User: An exposed loop phenylalanine marks this site on the molybdopterin synthase sulfur carrier subunit from Chloroflexota.

The target is: MIKITIKFFAKIKEDIGHNEIELLLKSPTRISKVLEIISKDFGVDINSRKNYMYAKNLEYCKTSEILEDKDELAIIPPVSGGNQ

The starting minibinder is: SEEIKKAMKELVETFEKLQEVKITDPKEAFKLKVRFIDLRAILAGAGFDEENGLDDPKVFGLPADEYMELYASKVKEVLNQ

Here is the predicted structure of the unmutated complex.
């Protein structure tokens, strides 16, 4: 089991109702699986958002990446409608 | 309001610091970009975008760097009025 922290920003915080949460997960777990869990648990469609940015430990990452124990995952809306 | 004015000042400072560090300290740059996004959401919630023409689809459709620069420039302009 791994414990990760998920941080939400801007309008995502309001939709989720938390600035951050902690999850206990089986290992290995991909970020994409975490997005499914959050979307289901909070009833918010994070998983289908095409332009969201993600960072693992303050470094941009892809949703195919594996999470490790004590990782911090940030879920960030795009700054604008253009290239990020 | 004083809360909105405080957010405006912090947004300009955040943008300026971001420009100073964005190449030399990527982790700090990431933190500053995220803070900028949060501050912009506060201003947008207060109607700043509509009041200042920042809700124009042509403005929002800009690349992130250009959008942030334009947004910060407008905030700085309003603060100096």
């Amino acid at each position: 089991m791994i414990k990760i922290t998920i941080k939400f920003f801007a309008k995502i915080k309001e939709d989720i109702g938390h600035n951050e949460i902690e999850l206990l997960l089986k290992s290995p777990t991909r970020i994409s699986k975490v997005l499914e869990i959050i979307s289901k648990d909070f009833g918010v469609d994070i998983n289908s958002r095409k332009n969201y940015m993600y960072a693992k430990n303050l470094e941009y990452c892809k949703t195919s990446e594996i999470l490790e124990d004590k990782d911090e995952l940030a879920i960030i809306p795009p700054v604008s409608g253009g290239n990020q | 309001s004083e809360e909105i004015k405080k957010a405006m000042k912090e947004l300009v400072e955040t943008f300026e610091k971001l420009q100073e560090v964005k190449i030399t300290d990527p982790k700090e740059a990431f933190k500053l970009k995220v803070r900028f996004i949060d501050l912009r959401a506060i201003l947008a919630g207060a109607g700043f975008d509509e009041e200042n023409g920042l809700d124009d689809p042509k403005v929002f459709g800009l690349p992130a760097d250009e959008y942030m620069e334009l947004y910060a420039s407008k905030v700085k302009e309003v603060l100096n009025q």

How do they meet?

Model: Every structure and binding effect here is computed, not measured. Binder helix 2 lies across target F9, L58, I76 and V79, while helices 4 and 5 meet the target's tail.

User: How does F60→Q affect the binder's recognition of the target?

Model: Predicted recognition suffers badly. Binder F60, in helix 4, rests against target S80 and G81 and forms a backbone hydrogen bond with G81. The glutamine variant has no reliable placement, perhaps because the ring helps seat this design. The start remains the working design.

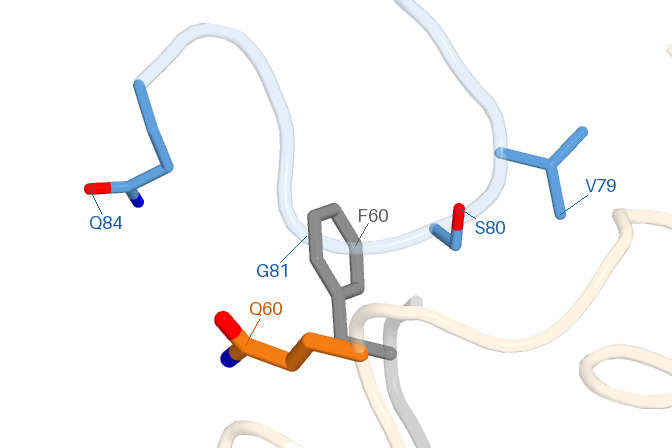
F60→Q is shown near target V79, S80, G81 and Q84, with the old side chain gray, the new one orange and target residues blue. Only one of the repeated predictions is pictured each time, with dashes for its possible hydrogen bonds; the text follows the consensus of the predictions, so the two can differ.

User: Would I37→L/F60→P be worth keeping?

Model: No, predicted binding declines sharply. Binder I37, in helix 2, originally touches target V79, but this variant cannot be placed confidently. Leucine shifts the branching and proline constrains the backbone, so either could be responsible.

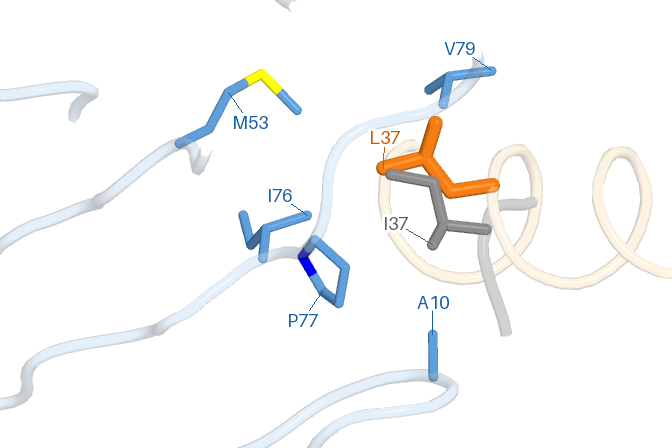
I37→L is shown with target A10, I76, P77 and V79.

User: Does L62→F/M68→L make this a better binder?

Model: No, a much worse one is predicted. Binder loop residue L62 hydrogen-bonds through its backbone to target S80 and G82, and binder M68, in helix 5, touches target V79. No dependable complex emerges to show which substitution matters.

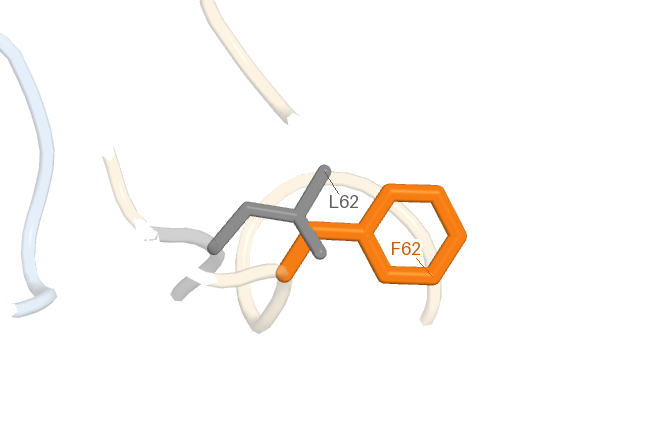
L62→F is overlaid on the earlier pose, with no target residue close enough to draw.

User: Can I adopt F30→L/F60→Q without losing binding?

Model: Yes, binding is expected to improve greatly, and this becomes the working design. Binder L30, in helix 2, retains the ring's contacts with target A55, L58, Y60 and I76. Binder Q60 touches only target S80, which binder R40 now also meets, while binder positions 60, 62 and 64 lose their backbone bonds to the tail. Since F60→Q alone fares poorly, F30→L makes the difference, perhaps by fitting the hydrophobic patch more comfortably.

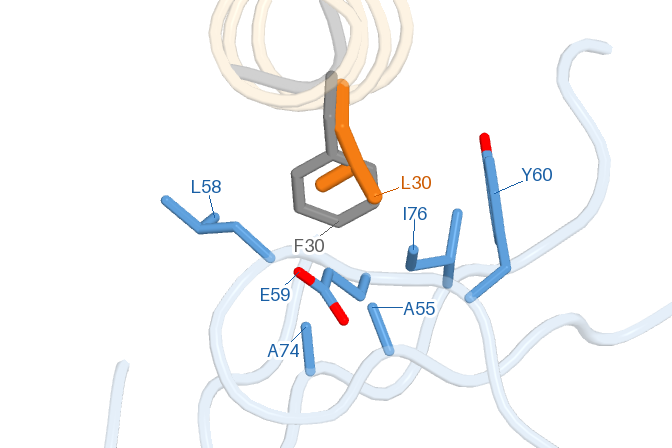
F30→L is shown with target A55, L58, Y60 and I76.

User: Say what K33→I/I37→T does to the interaction.

Model: It loosens the modelled interaction greatly. Beforehand, binder K33 grazes target Y60 and V79, and binder I37 leans on that valine. Afterwards, the placement is uncertain. Smaller, polar threonine may cover the valine poorly, though this step isolates neither substitution.

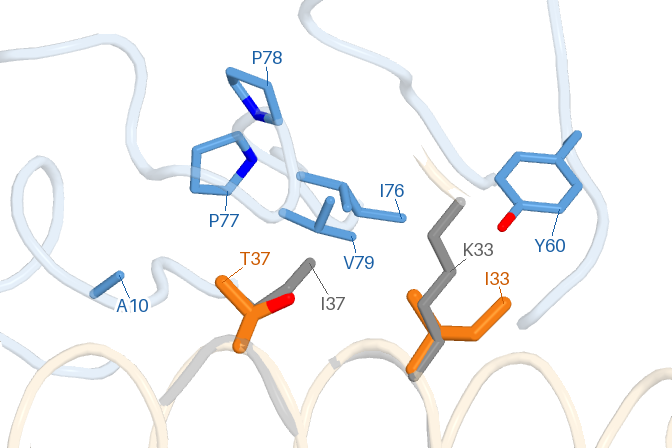
K33→I/I37→T is overlaid on the earlier pose near target Y60, I76, P77 and V79.

User: Which direction does binding move with A64→E?

Model: Upward in the prediction, so E64 joins the working design. This helix 5 position touches target V79 before and after, and binder K33 now settles against that valine too. Glutamate might help position the lysine, but it forms no salt bridge with the target.

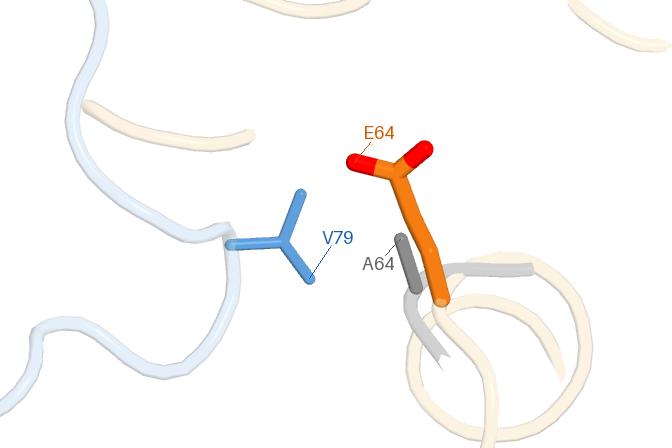
A64→E is shown beside target V79.

User: What is the effect of I23→N/V34→L on recognition?

Model: Predicted recognition improves, and both substitutions carry forward. Binder loop position 23 makes no consistent target contact either way. Binder L34, in helix 2, meets target F9 and I76 as valine does, while binder L30 loses target A55. Leucine may fill the hydrophobic space better, but its contribution is not isolated.

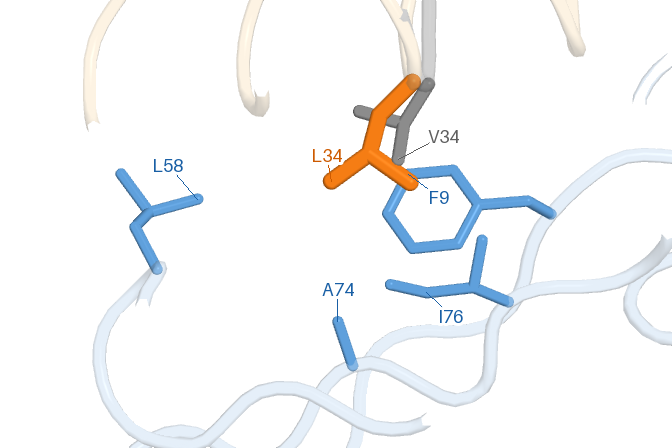
V34→L is shown with target F9, L58, A74 and I76.

User: If D38→N/Y67→D were adopted, would it be worth keeping?

Model: No, computed binding declines steeply. Binder N38, in helix 2, still touches target F9 and hydrogen-bonds to the target A10 backbone, but loses the salt bridge to target K13. In helix 5, binder D67 gives up target V79 and gains a hydrogen bond to the target S80 backbone. Binder R40 loses its own bond there, and binder Q60 loses contact with that serine. Lost charge pairing and lost packing could both contribute.

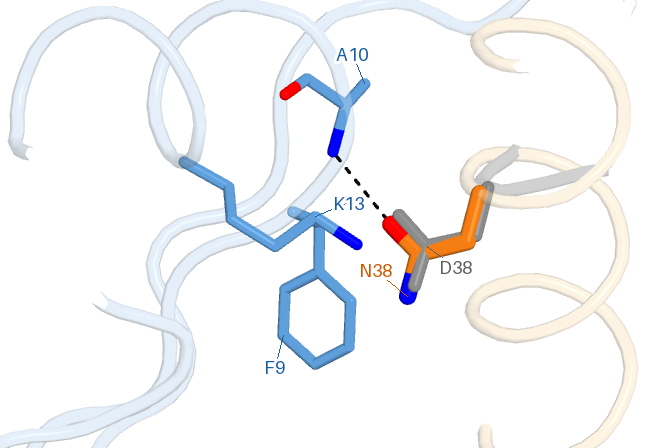
D38→N is shown with target F9, A10 and K13.

User: Does K27→V/R40→L make a better binder?

Model: No, a worse one in the prediction. On helix 2, binder V27 keeps target L58 but loses the salt bridge to target E59. Binder L40 meets target V79 instead of hydrogen-bonding to target S80. The binder's Q60 backbone picks up a bond to that serine, while its K33 leaves the valine. Hydrophobic replacements seem to compensate poorly for the charged pair.

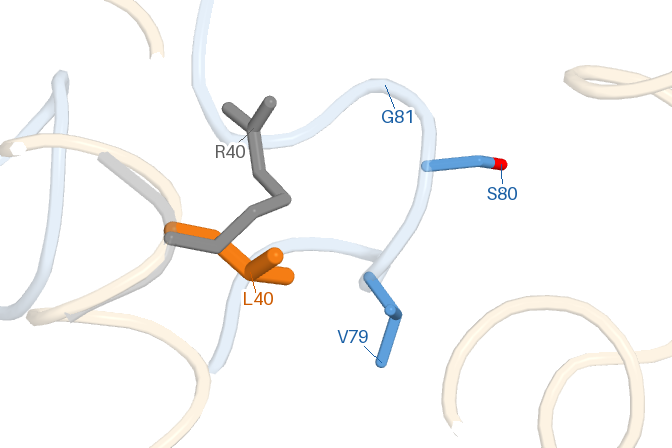
R40→L is shown with target V79, S80 and G81.

User: Can I order R40→K/Y67→F without worrying about binding?

Model: Binding is expected to hold steady, and the working design stays. Binder K40 preserves the hydrogen bond to the target S80 backbone and, along with binder F36, gains contact with target V79. Binder F67 still covers both target residues, suggesting that the tyrosine hydroxyl is dispensable.

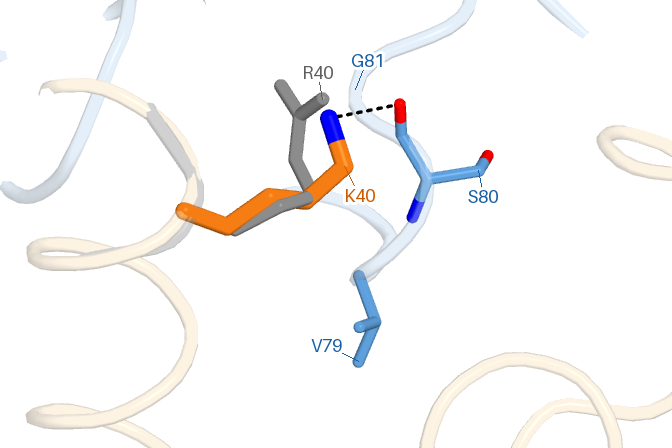
R40→K is shown with target V79, S80 and G81.

User: Say what L30→Y/Q60→Y does to the interaction.

Model: It loosens the predicted interaction severely. Binder L30 sits against target L58, Y60 and I76, and binder Q60 against target S80, but the double tyrosine variant finds no convincing fit. Crowding at binder position 30 is plausible, though unproven.

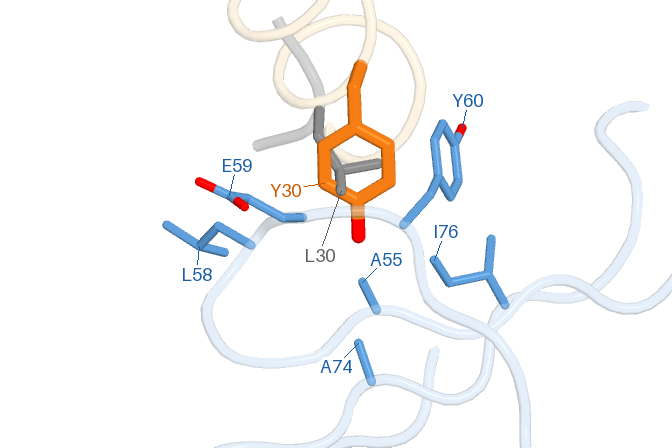
L30→Y is shown with target A55, L58, Y60 and I76.

User: Which way does binding move with L30→W/D38→M?

Model: Far downward in the prediction, with no trustworthy arrangement of the partners. Tryptophan may overfill the patch around target L58, while methionine cannot reproduce aspartate's polar bonds to target A10 and K13. Either could explain it.

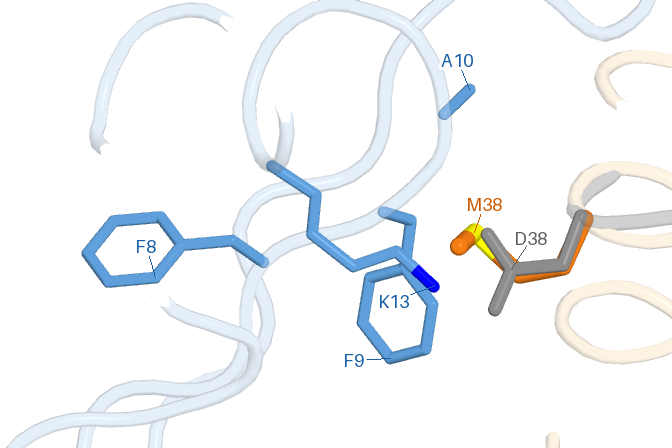
D38→M is overlaid on the earlier pose near target F8, F9, A10 and K13.

User: How does D38→N alone affect recognition?

Model: Modelled recognition suffers greatly. Asparagine keeps the contact with target F9 and the hydrogen bond to target A10, losing only the salt bridge to target K13. Because the two side chains are so similar in shape, this step points to the negative charge.

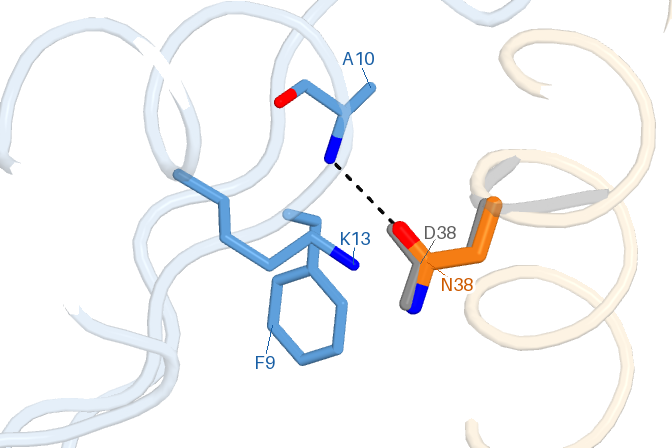
D38→N is shown beside target F9, A10 and K13.

User: Would L30→I be worth keeping?

Model: Not especially; predicted binding barely changes, so leucine stays. Binder I30 retains target L58 and Y60 and trades target I76 for A55 and E59, while binder Q60 leaves target S80. This patch appears to accept either branching pattern.

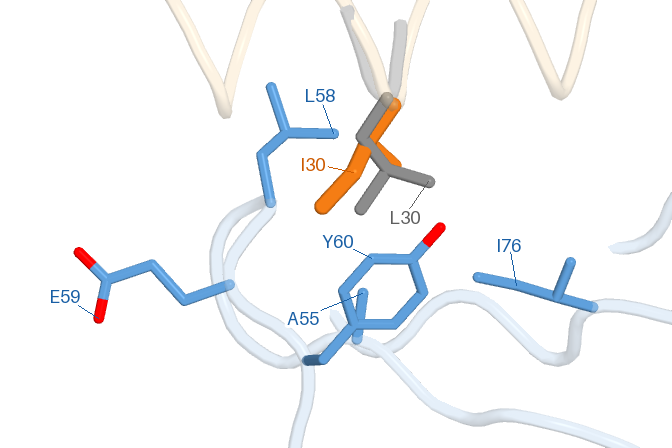
L30→I is shown with target A55, L58, E59, Y60 and I76.

User: Does I37→F make the binder better?

Model: No, it is predicted to be far worse. Binder I37 touches target P77 and V79, whereas phenylalanine keeps only the valine. Binder K33 also loses target V79, binder D38 loses target F9, and binder R40 loses its hydrogen bond to target S80. The ring may push helix 2 out of position.

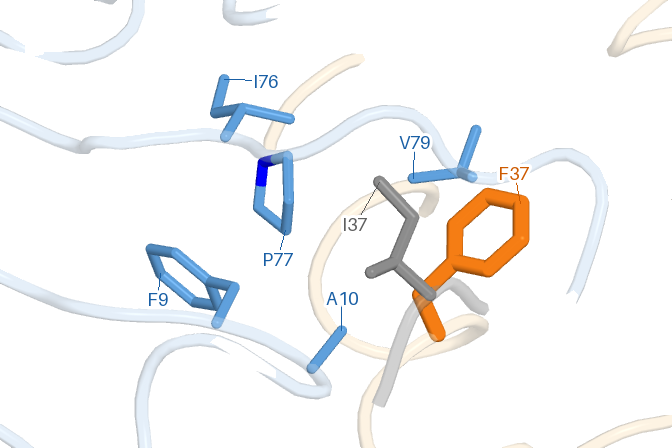
I37→F is shown with target F9, I76, P77 and V79.

User: Can I use E64→M without losing binding?

Model: No, binding is expected to drop sharply. Binder M64 still touches target V79, and binder F36 gains that contact, but binder K33 and M68 lose it. Methionine may disturb its neighbours' packing, although the contacts do not fully explain so large a loss.

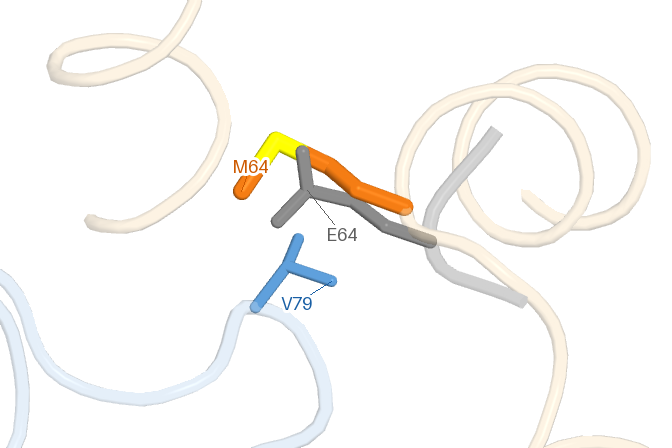
E64→M is shown beside target V79.

User: Which design comes out best overall?

Model: The one carrying I23→N/F30→L/V34→L/F60→Q/A64→E, which has a confidently modelled interface and far better predicted binding than the start.

Its sequence is: SEEIKKAMKELVETFEKLQEVKNTDPKEALKLKLRFIDLRAILAGAGFDEENGLDDPKVQGLPEDEYMELYASKVKEVLNQ

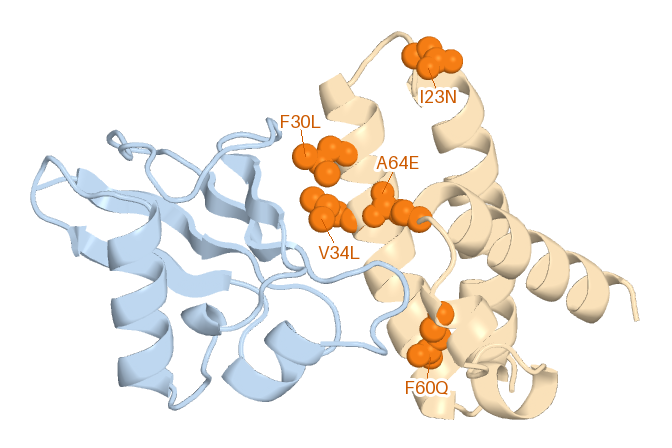
The final complex shows the target in pale blue and the binder in pale orange, with side chains that differ from the start as orange spheres.

User: What does this target want from a binder?

Model: The predictions favor medium-sized aliphatic side chains along binder helix 2: leucine or isoleucine at 30 against target L58 and Y60, probably leucine at 34 against target F9 and I76, and isoleucine at 37 against target P77 and V79.

Around that core, they favor binder D38 opposite target K13. Paired substitutions also suggest keeping binder K27 opposite target E59, arginine or lysine at binder position 40 for the target S80 backbone, and an aromatic ring at binder position 67. Beside target V79, binder E64 outperforms alanine and methionine.

They argue against aromatic bulk at binder position 37 and probably 30, and against neutralising binder D38.